# Shaping an antibody against a KTSC domain-containing protein

Our target was a KTSC domain-containing protein, or possibly one domain of it. The site spanned several strands, the neighboring loops and a little of a helix, mixing acidic side chains with hydrophobic ones.

Target sequence: MEDFGITLSINSRLIEATVHPHIEGETTYYDVTTDDFSISIYKETMYTWAAMDDAGFSAEEIQTIGEQLNDY

Starting antibody Fv: VH: EVQLVESGGGLVQPGRSLRLSCTASGFTFDMSRIDWVRQAPGKGLEWVAEIANQFKRIHTEYAESVKGRFTISRDDSKSIVYLQMNSLRTEDTALYYCTRMVFRRHKGRKHKPLAVWGKGTTVTVSS VL: DIQMTQSPSSVSASVGDRVTITCRASQSVSTFLNWYQQKPGKAPKLLIYKASILHSGVPSRFSGSGSGTDFTLTISSLQPEDFASYFCQQENQYPLTFGGGTKVEME

Modelled complex:
């Protein structure tokens, strides 16, 4: 799967991120990397996001980042 | 443009204290990881300390040679990192650089090179 | 602590030469190895991360290779602006440690 760029909104700031999607078993994981952090997240359900690597973010923060990926 | 500017260096006697500042501009500072690296005259590079802020959780790391004497801190509202240097010794004499660590991920592994460097500020500890 | 040993400590070379610098780690650092260039009186600049990936804006005459304990930086055709000191640095574990440096100077 190809990497793509997105602009994330975090703490009212726009941050450029590279997203690397990859499939492990039946799950698509999204590695979201910026200059300041890198996380690995996946859709747990149609509406919820969870993390394999949350990099210290809370579940609510992971959900907010994941929801910005839904448009891609 | 991304910039880091160090200040606060000077000449001090052994046993005294000095506080260095690193002022950042041109990037989102409040989640950035900032390191101090020093270079003694005519010598190589020595990592000193790192500070990270991840949603108000502050994490610090120190080289063994400075533990207990140096304290790294940050004021994110001003985009400044400080290095408080206490009980200075002659071997602390160096040009002190502030650097920004950036994240890259490749094949599931995180890489964290020191991508942005300031010009440095000189600390001289001599009697 | 992971000790990083660079060799040679200095190299005399001419413009157009191929220059090779080695870096050895006292234990495996996988590919968590970076290279920096430092010109006299200037701050270091990142050249290579992950042993072999060129940082943005770095000329293609620079290349890196290796994994584990043995790493190499190569300049395929030395240019006048490449006379500088070069440092490897591991990020596999704290404390972050640098090699002692290699000075590339004009013959």
């Amino acid at each position: 799967m190809e990497d793509f760029g997105i602009t994330l909104s975090i703490n009212s700031r726009l941050i450029e991120a590279t997203v690397h999607p990859h499939i492990e078993g039946e799950t698509t994981y999204y590695d979201v990397t910026t200059d300041d952090f890198s996380i690995s997240i996946y859709k747990e359900t149609m509406y919820t996001w969870a993390a394999m690597d949350d990099a210290g973010f809370s579940a609510e923060e992971i959900q907010t980042i994941g929801e910005q990926l839904n448009d891609y | 443009e991304v910039q880091l500017v160090e200040s606060g260096g000077g000449l001090v006697q052994p046993g005294r204290s000095l506080r260095l500042s690193c002022t950042a501009s041109g990037f989102t500072f409040d989640m950035s990881r900032i390191d101090w690296v020093r270079q003694a005259p005519g010598k190589g590079l020595e990592w000193v300390a790192e500070i990270a802020n991840q949603f108000k959780r502050i994490h610090t790391e120190y080289a063994e040679s400075v533990k207990g004497r140096f304290t790294i801190s940050r004021d994110d509202s001003k985009s400044i990192v400080y290095l408080q240097m206490n009980s200075l010794r002659t071997e602390d004499t160096a040009l002190y650089y502030c650097t920004r660590m950036v994240f890259r991920r490749h094949k599931g592994r995180k890489h964290k090179p020191l991508a942005v460097w300031g010009k440095g500020t000189t600390v001289t500890v001599s009697s | 602590d992971i000790q990083m040993t660079q060799s040679p400590s200095s190299v005399s070379a001419s413009v157009g030469d191929r220059v090779t610098i080695t870096c050895r780690a006292s234990q495996s650092v996988s590919t968590f190895l970076n290279w920096y260039q430092q010109k006299p009186g200037k701050a270091p600049k990142l050249l290579i991360y992950k042993a072999s990936i060129l940082h943005s804006g770095v000329p293609s005459r620079f290349s890196g290779s290796g994994s584990g304990t043995d790493f190499t930086l190569t300049i395929s055709s030395l240019q006048p602006e490449d006379f500088a000191s070069y440092f490897c640095q591991q990020e596999n574990q704290y404390p972050l440690t640098f090699g002692g440096g290699t000075k590339v100077e004009m013959e």

Everything said here about structures and binding came from computation, with nothing measured. H: and L: mark the binder's heavy and light chains, and residues without a prefix belong to the target. Numbering runs sequentially along each chain, not by an antibody scheme. In each round, a script made swaps in the best design so far, which we'll call the parent.

## Round 1: H:T28F + H:M31L + H:I58Y

The predicted effect of H:T28F + H:M31L + H:I58Y was strongly favorable for binding. The starting antibody could not be placed reliably on the target. Now, in CDR-H1, H:Phe28 lay against Arg13 and Ile15, and H:Leu31 against Ile15 and Asp36, while H:Tyr58 in CDR-H2 made no lasting contact. Covering hydrophobic Ile15 plausibly helped, though no single swap could claim the credit. This became the parent.

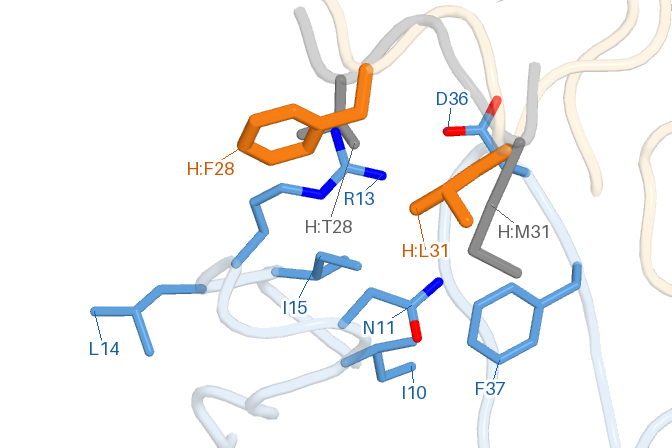
H:M31L and H:T28F near Arg13, Ile15 and Asp36, with old side chains gray, new ones orange and target residues blue. In every panel, a dashed line is a polar contact in that particular model; only those that persist from model to model count as bonds in the text.

## Round 2: H:L31I + H:F55L + H:R100K

Basically, H:L31I + H:F55L + H:R100K pushed predicted binding downward. H:Ile31 kept Asp36 but lost Ile15. In CDR-H2, H:Phe55 had touched Phe57 and Glu61, whereas leucine touched Gly56 and Phe57. In CDR-H3, H:Lys100 preserved the salt bridge to Asp36. Uncovering Ile15 was one possible cost, and we kept the parent.

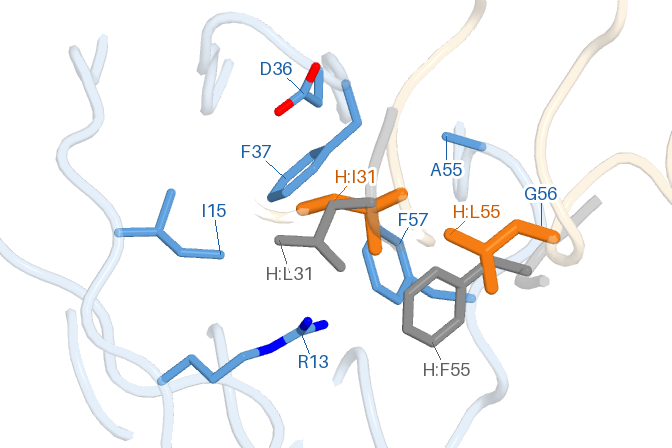
H:F55L and H:L31I with Ile15, Asp36, Gly56 and Phe57.

## Round 3: H:R105H

With H:R105H introduced, the computed affinity fell sharply. This CDR-H3 arginine had rested against Asp31 and Ser38, hydrogen-bonded to Ser38's backbone and side chain, and formed a salt bridge with Asp53. Histidine merely touched Thr33. Shorter and mostly uncharged, it probably could not span that network.

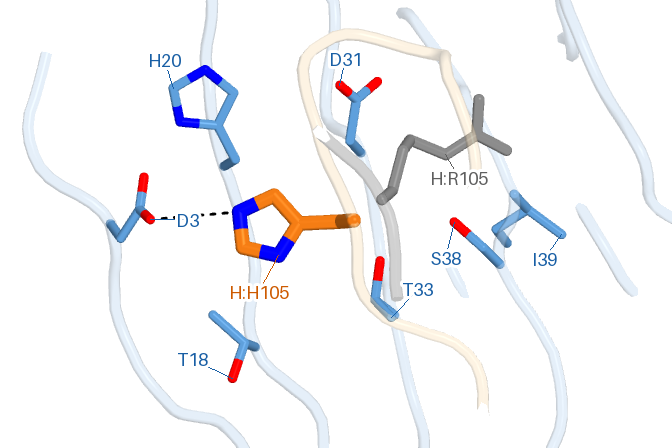
H:R105H beside Asp31, Thr33 and Ser38.

## Round 4: H:V102P

With H:V102P, the binder appeared in the prediction to bind far less tightly. H:Val102, in CDR-H3, had leaned on Asp35, and with proline there was no longer a trustworthy binding pose. Proline restricts the backbone and lacks an amide hydrogen, so it may have distorted the loop.

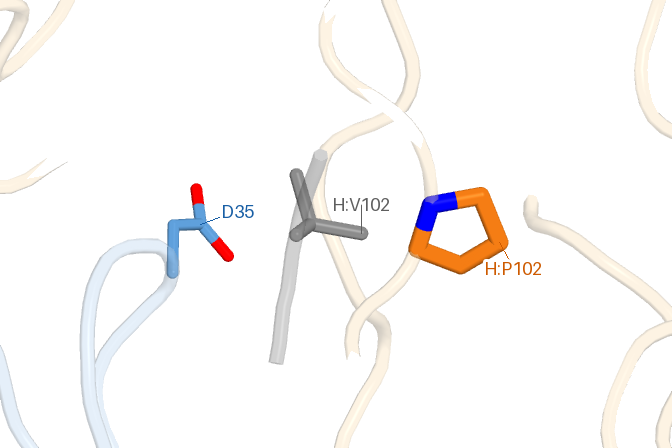
H:V102P near Asp35, with the variant laid onto the parent's pose.

## Round 5: H:R104N

Against the target, H:R104N made for a worse predicted binder. H:Arg104 had formed a salt bridge from CDR-H3 to Asp35, while neutral asparagine only grazed Thr33. H:Arg100 picked up its own bridge to Asp35, but that apparently did not make up for the missing charge.

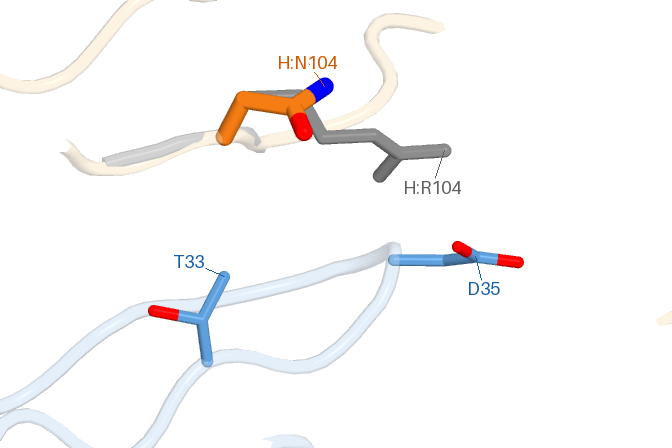
H:R104N with Thr33 and Asp35.

## Round 6: H:F28M + L:F32K + L:N92S

For H:F28M + L:F32K + L:N92S, the computed effect on binding was unfavorable. H:Met28 still met Arg13 and Ile15, and the CDR-L1 and CDR-L3 positions had no stable contact before or after. Elsewhere, H:Arg105 stopped packing against Ser38. The missing ring at H:28 or an indirect light-chain effect could have been responsible.

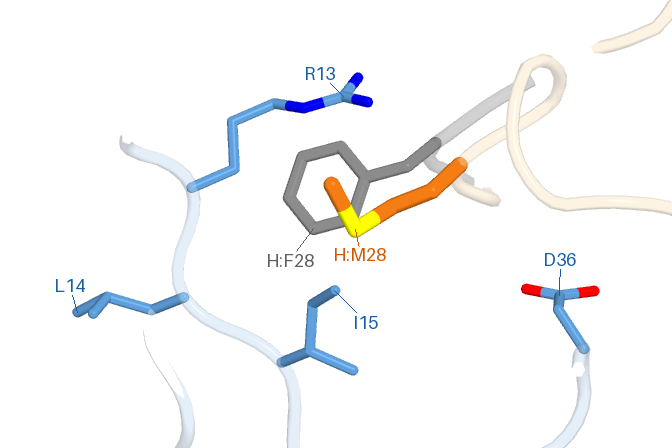
H:F28M beside Arg13 and Ile15.

## Round 7: H:K56F + H:V102L + H:P113L

Together, H:K56F + H:V102L + H:P113L pushed modelled binding downward. In CDR-H2, H:Phe56 kept lysine's contact with Ala55 and added Gly56. In CDR-H3, H:Leu102 stayed on Asp35, and H:113 had no steady contact either way. However, H:Phe103 lost its packing against Asp35. A shifted loop, or less positive charge facing an acidic target, might explain the decline.

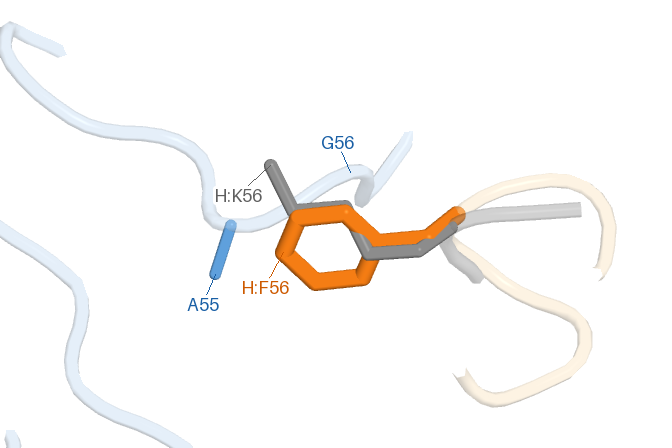
H:K56F next to Ala55 and Gly56.

## Round 8: H:R33F

With H:R33F introduced, the predicted affinity rose. Arginine at this CDR-H1 position had made no persistent contact, and phenylalanine only brushed Asp36. The contacts hardly explained the gain, although the ring may have steadied the binder's own loops. We carried this swap forward in the new parent.

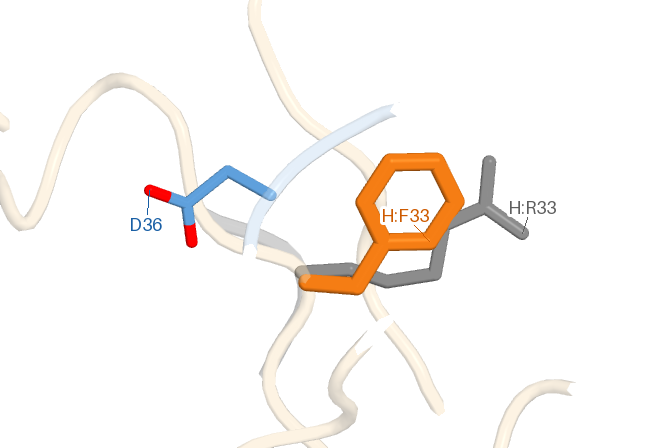
H:R33F near Asp36.

## Round 9: H:L31R

With H:L31R, the modelled binder appeared to hold the target much less tightly. Leucine had nestled against Ile15 and Asp36, whereas the arginine variant could not be docked with confidence. A positive charge might look attractive beside Asp36, but this spot seemed to need a compact hydrophobic group on Ile15.

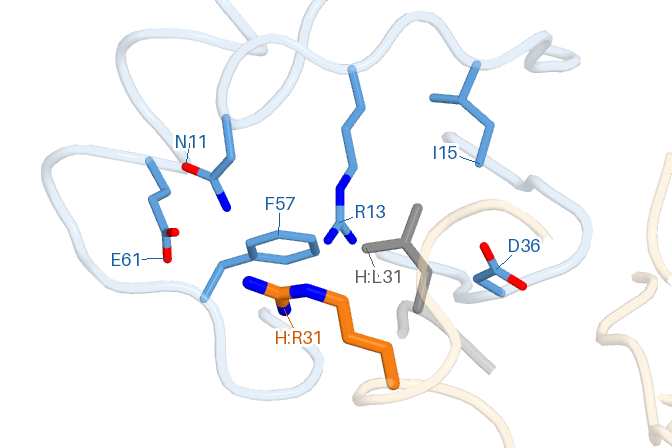
H:L31R among Arg13, Ile15 and Asp36.

## Round 10: H:V102L

On its own, H:V102L made for a better predicted binder and gave us a new parent. Valine and leucine both rested on Asp35, so no new contact explained it; perhaps the longer side chain fitted more snugly. This suggested that round 7 had suffered from its other swaps, although the parent had changed since then.

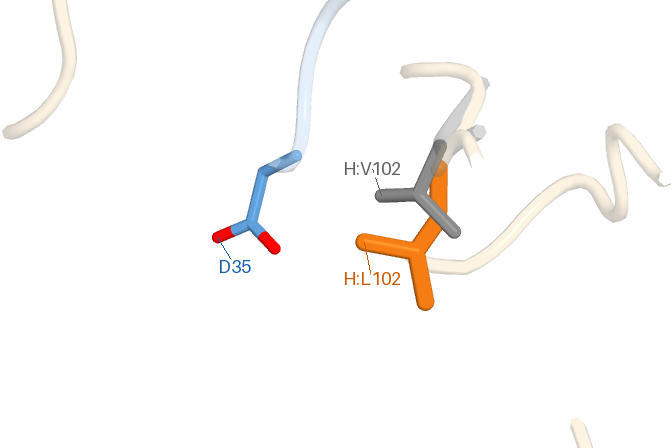
H:V102L beside Asp35.

## Round 11: H:F103L

The expected effect of H:F103L on binding was unfavorable. The ring had lain across Asp35, Asp36 and Phe37. Leucine kept the backbone-to-backbone hydrogen bond with Asp35 but packed against Phe37 and Ser38. Meanwhile, H:Arg105 lost its hydrogen bond to the Ser38 backbone, and H:Lys110 gained one. The broad ring probably covered the aspartate loop better.

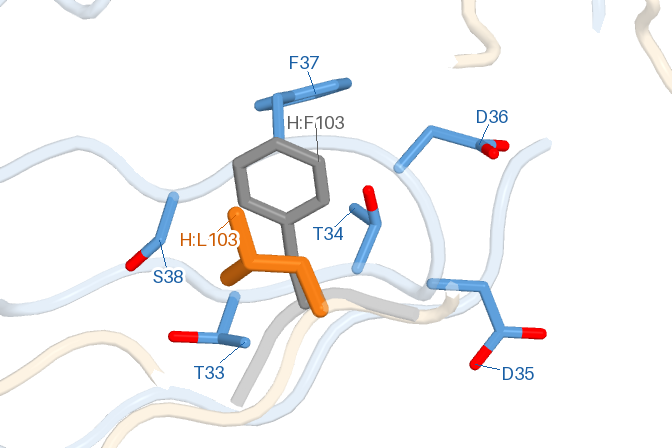
H:F103L with Asp35, Asp36, Phe37 and Ser38.

## Round 12: H:F28T + H:S32A + H:Y58I

Basically, H:F28T + H:S32A + H:Y58I drove predicted binding steeply downward. H:Thr28 reached Arg13 but no longer Ile15, and H:Phe55 slipped off Gly56. H:Ala32 grazed Asp36 as serine had, and H:58 still lacked a stable contact. Two of these swaps undid changes from round 1, and the contacts again pointed toward Ile15, without excluding an indirect role for H:Tyr58.

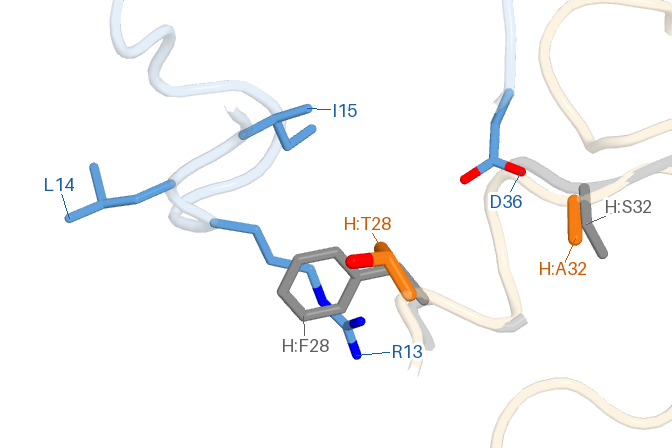
H:F28T and H:S32A near Arg13, Ile15 and Asp36.

## Round 13: H:F55L

With H:F55L introduced, the computed affinity held roughly steady, and the parent stayed. Leucine retained Gly56 and Phe57 while giving up Glu61, so a smaller hydrophobic side chain seemed sufficient. That shifted suspicion for round 2 toward H:L31I or H:R100K.

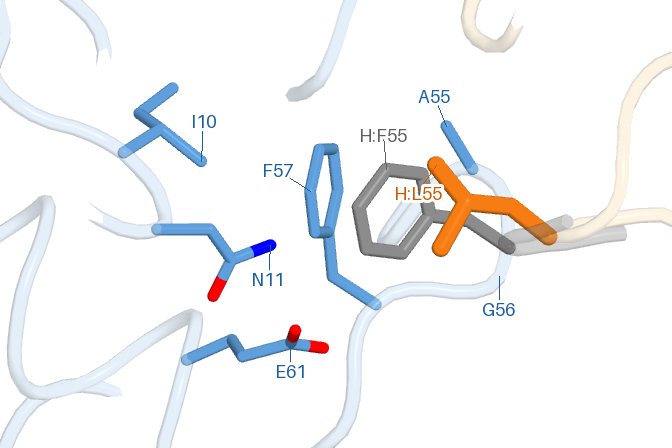
H:F55L with Gly56, Phe57 and Glu61.

## Round 14: H:F28W + H:F33V + H:F103H

With H:F28W + H:F33V + H:F103H, the binder was predicted to bind less tightly. H:Trp28 kept Arg13 but traded Ile15 for a hydrogen bond to the Leu14 backbone. H:Val33 lost the faint touch on Asp36. H:His103 added hydrogen bonds to the Asp35 and Asp36 backbones but stopped packing against Asp35. Elsewhere, H:Lys110 bonded to the Ser38 backbone and H:Phe55 left Gly56. The extra hydrogen bonds apparently did not repay the lost packing.

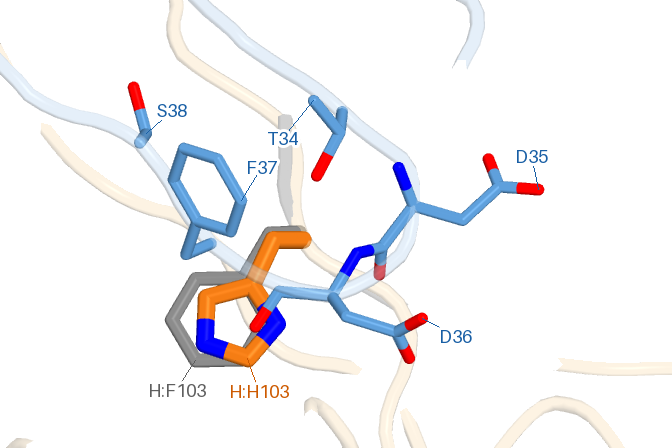
H:F103H beside Asp35, Asp36 and Phe37.

## Round 15: H:N53R

Against the target, H:N53R made for a far worse binder in the model. This CDR-H2 asparagine had only skimmed Asp36. Arginine hydrogen-bonded to the Ala55 backbone and lay against Phe57, while H:Ser32 gained a hydrogen bond to Asp36 and H:Lys110 one to the Ser38 backbone. These contacts did not explain the loss; crowding or burial of a charge were possibilities.

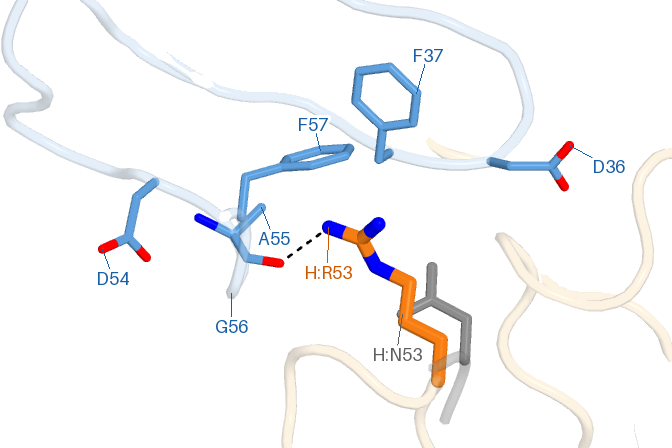
H:N53R among Asp36, Ala55 and Phe57.

## Round 16: H:S32G + H:L102I + H:R105K

The predicted effect of H:S32G + H:L102I + H:R105K was strongly unfavorable for binding. H:Gly32 and H:Ile102 kept their predecessors' contacts. H:Lys105 formed a salt bridge with Asp31 but lost Asp53 and the hydrogen bonds to Ser38. New links from H:Arg100 to Asp35 and from H:Lys110 to the Ser38 backbone brought no rescue. Alongside round 3, this suggested that arginine's reach and hydrogen bonding mattered beyond its charge.

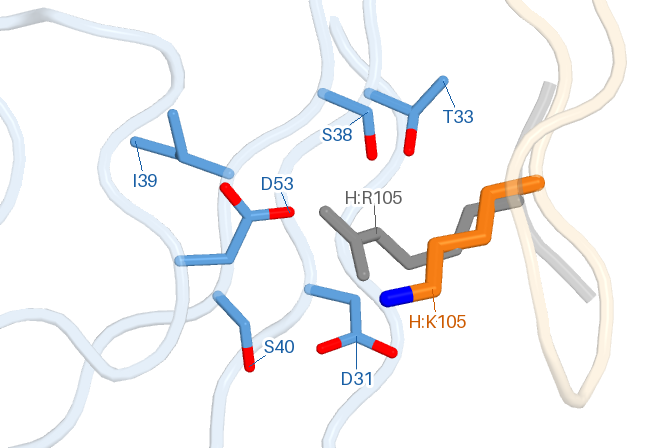
H:R105K with Asp31, Ser38 and Asp53.

## The resulting design: H:T28F + H:M31L + H:R33F + H:I58Y + H:V102L

The best design was the parent from round 10. It had a confidently modelled interface and was predicted to bind far better than the start.

Final sequence: VH: EVQLVESGGGLVQPGRSLRLSCTASGFFFDLSFIDWVRQAPGKGLEWVAEIANQFKRYHTEYAESVKGRFTISRDDSKSIVYLQMNSLRTEDTALYYCTRMLFRRHKGRKHKPLAVWGKGTTVTVSS VL: DIQMTQSPSSVSASVGDRVTITCRASQSVSTFLNWYQQKPGKAPKLLIYKASILHSGVPSRFSGSGSGTDFTLTISSLQPEDFASYFCQQENQYPLTFGGGTKVEME

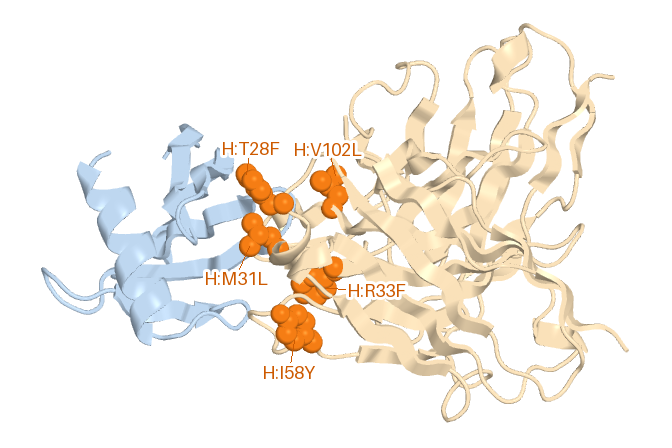
The whole final complex, with the target pale blue, the binder pale orange and side chains that differ from the start as orange spheres.

So what did this target want? The heavy chain carried the interface, and the predictions favored hydrophobic cover for Ile15 from H:Phe28 and H:Leu31, with H:Asp30 pairing with Arg13. At H:55, either phenylalanine or leucine suited Gly56 and Phe57. Phenylalanine was preferred to arginine at H:33, despite little direct contact.

Toward the aspartates, they favored positive side chains: H:Arg100 for Asp36, H:Arg104 for Asp35, and H:Arg105 and H:Lys110 for Asp53, with H:Arg105 also bonding to Ser38. Within that loop, they preferred leucine at H:102 and phenylalanine at H:103 against Asp35.

They argued against proline at H:102, replacing the arginines at H:104 and H:105, and trading packing for extra hydrogen bonds. And acidic as the site was, they strongly disfavored arginine at H:31 or H:53.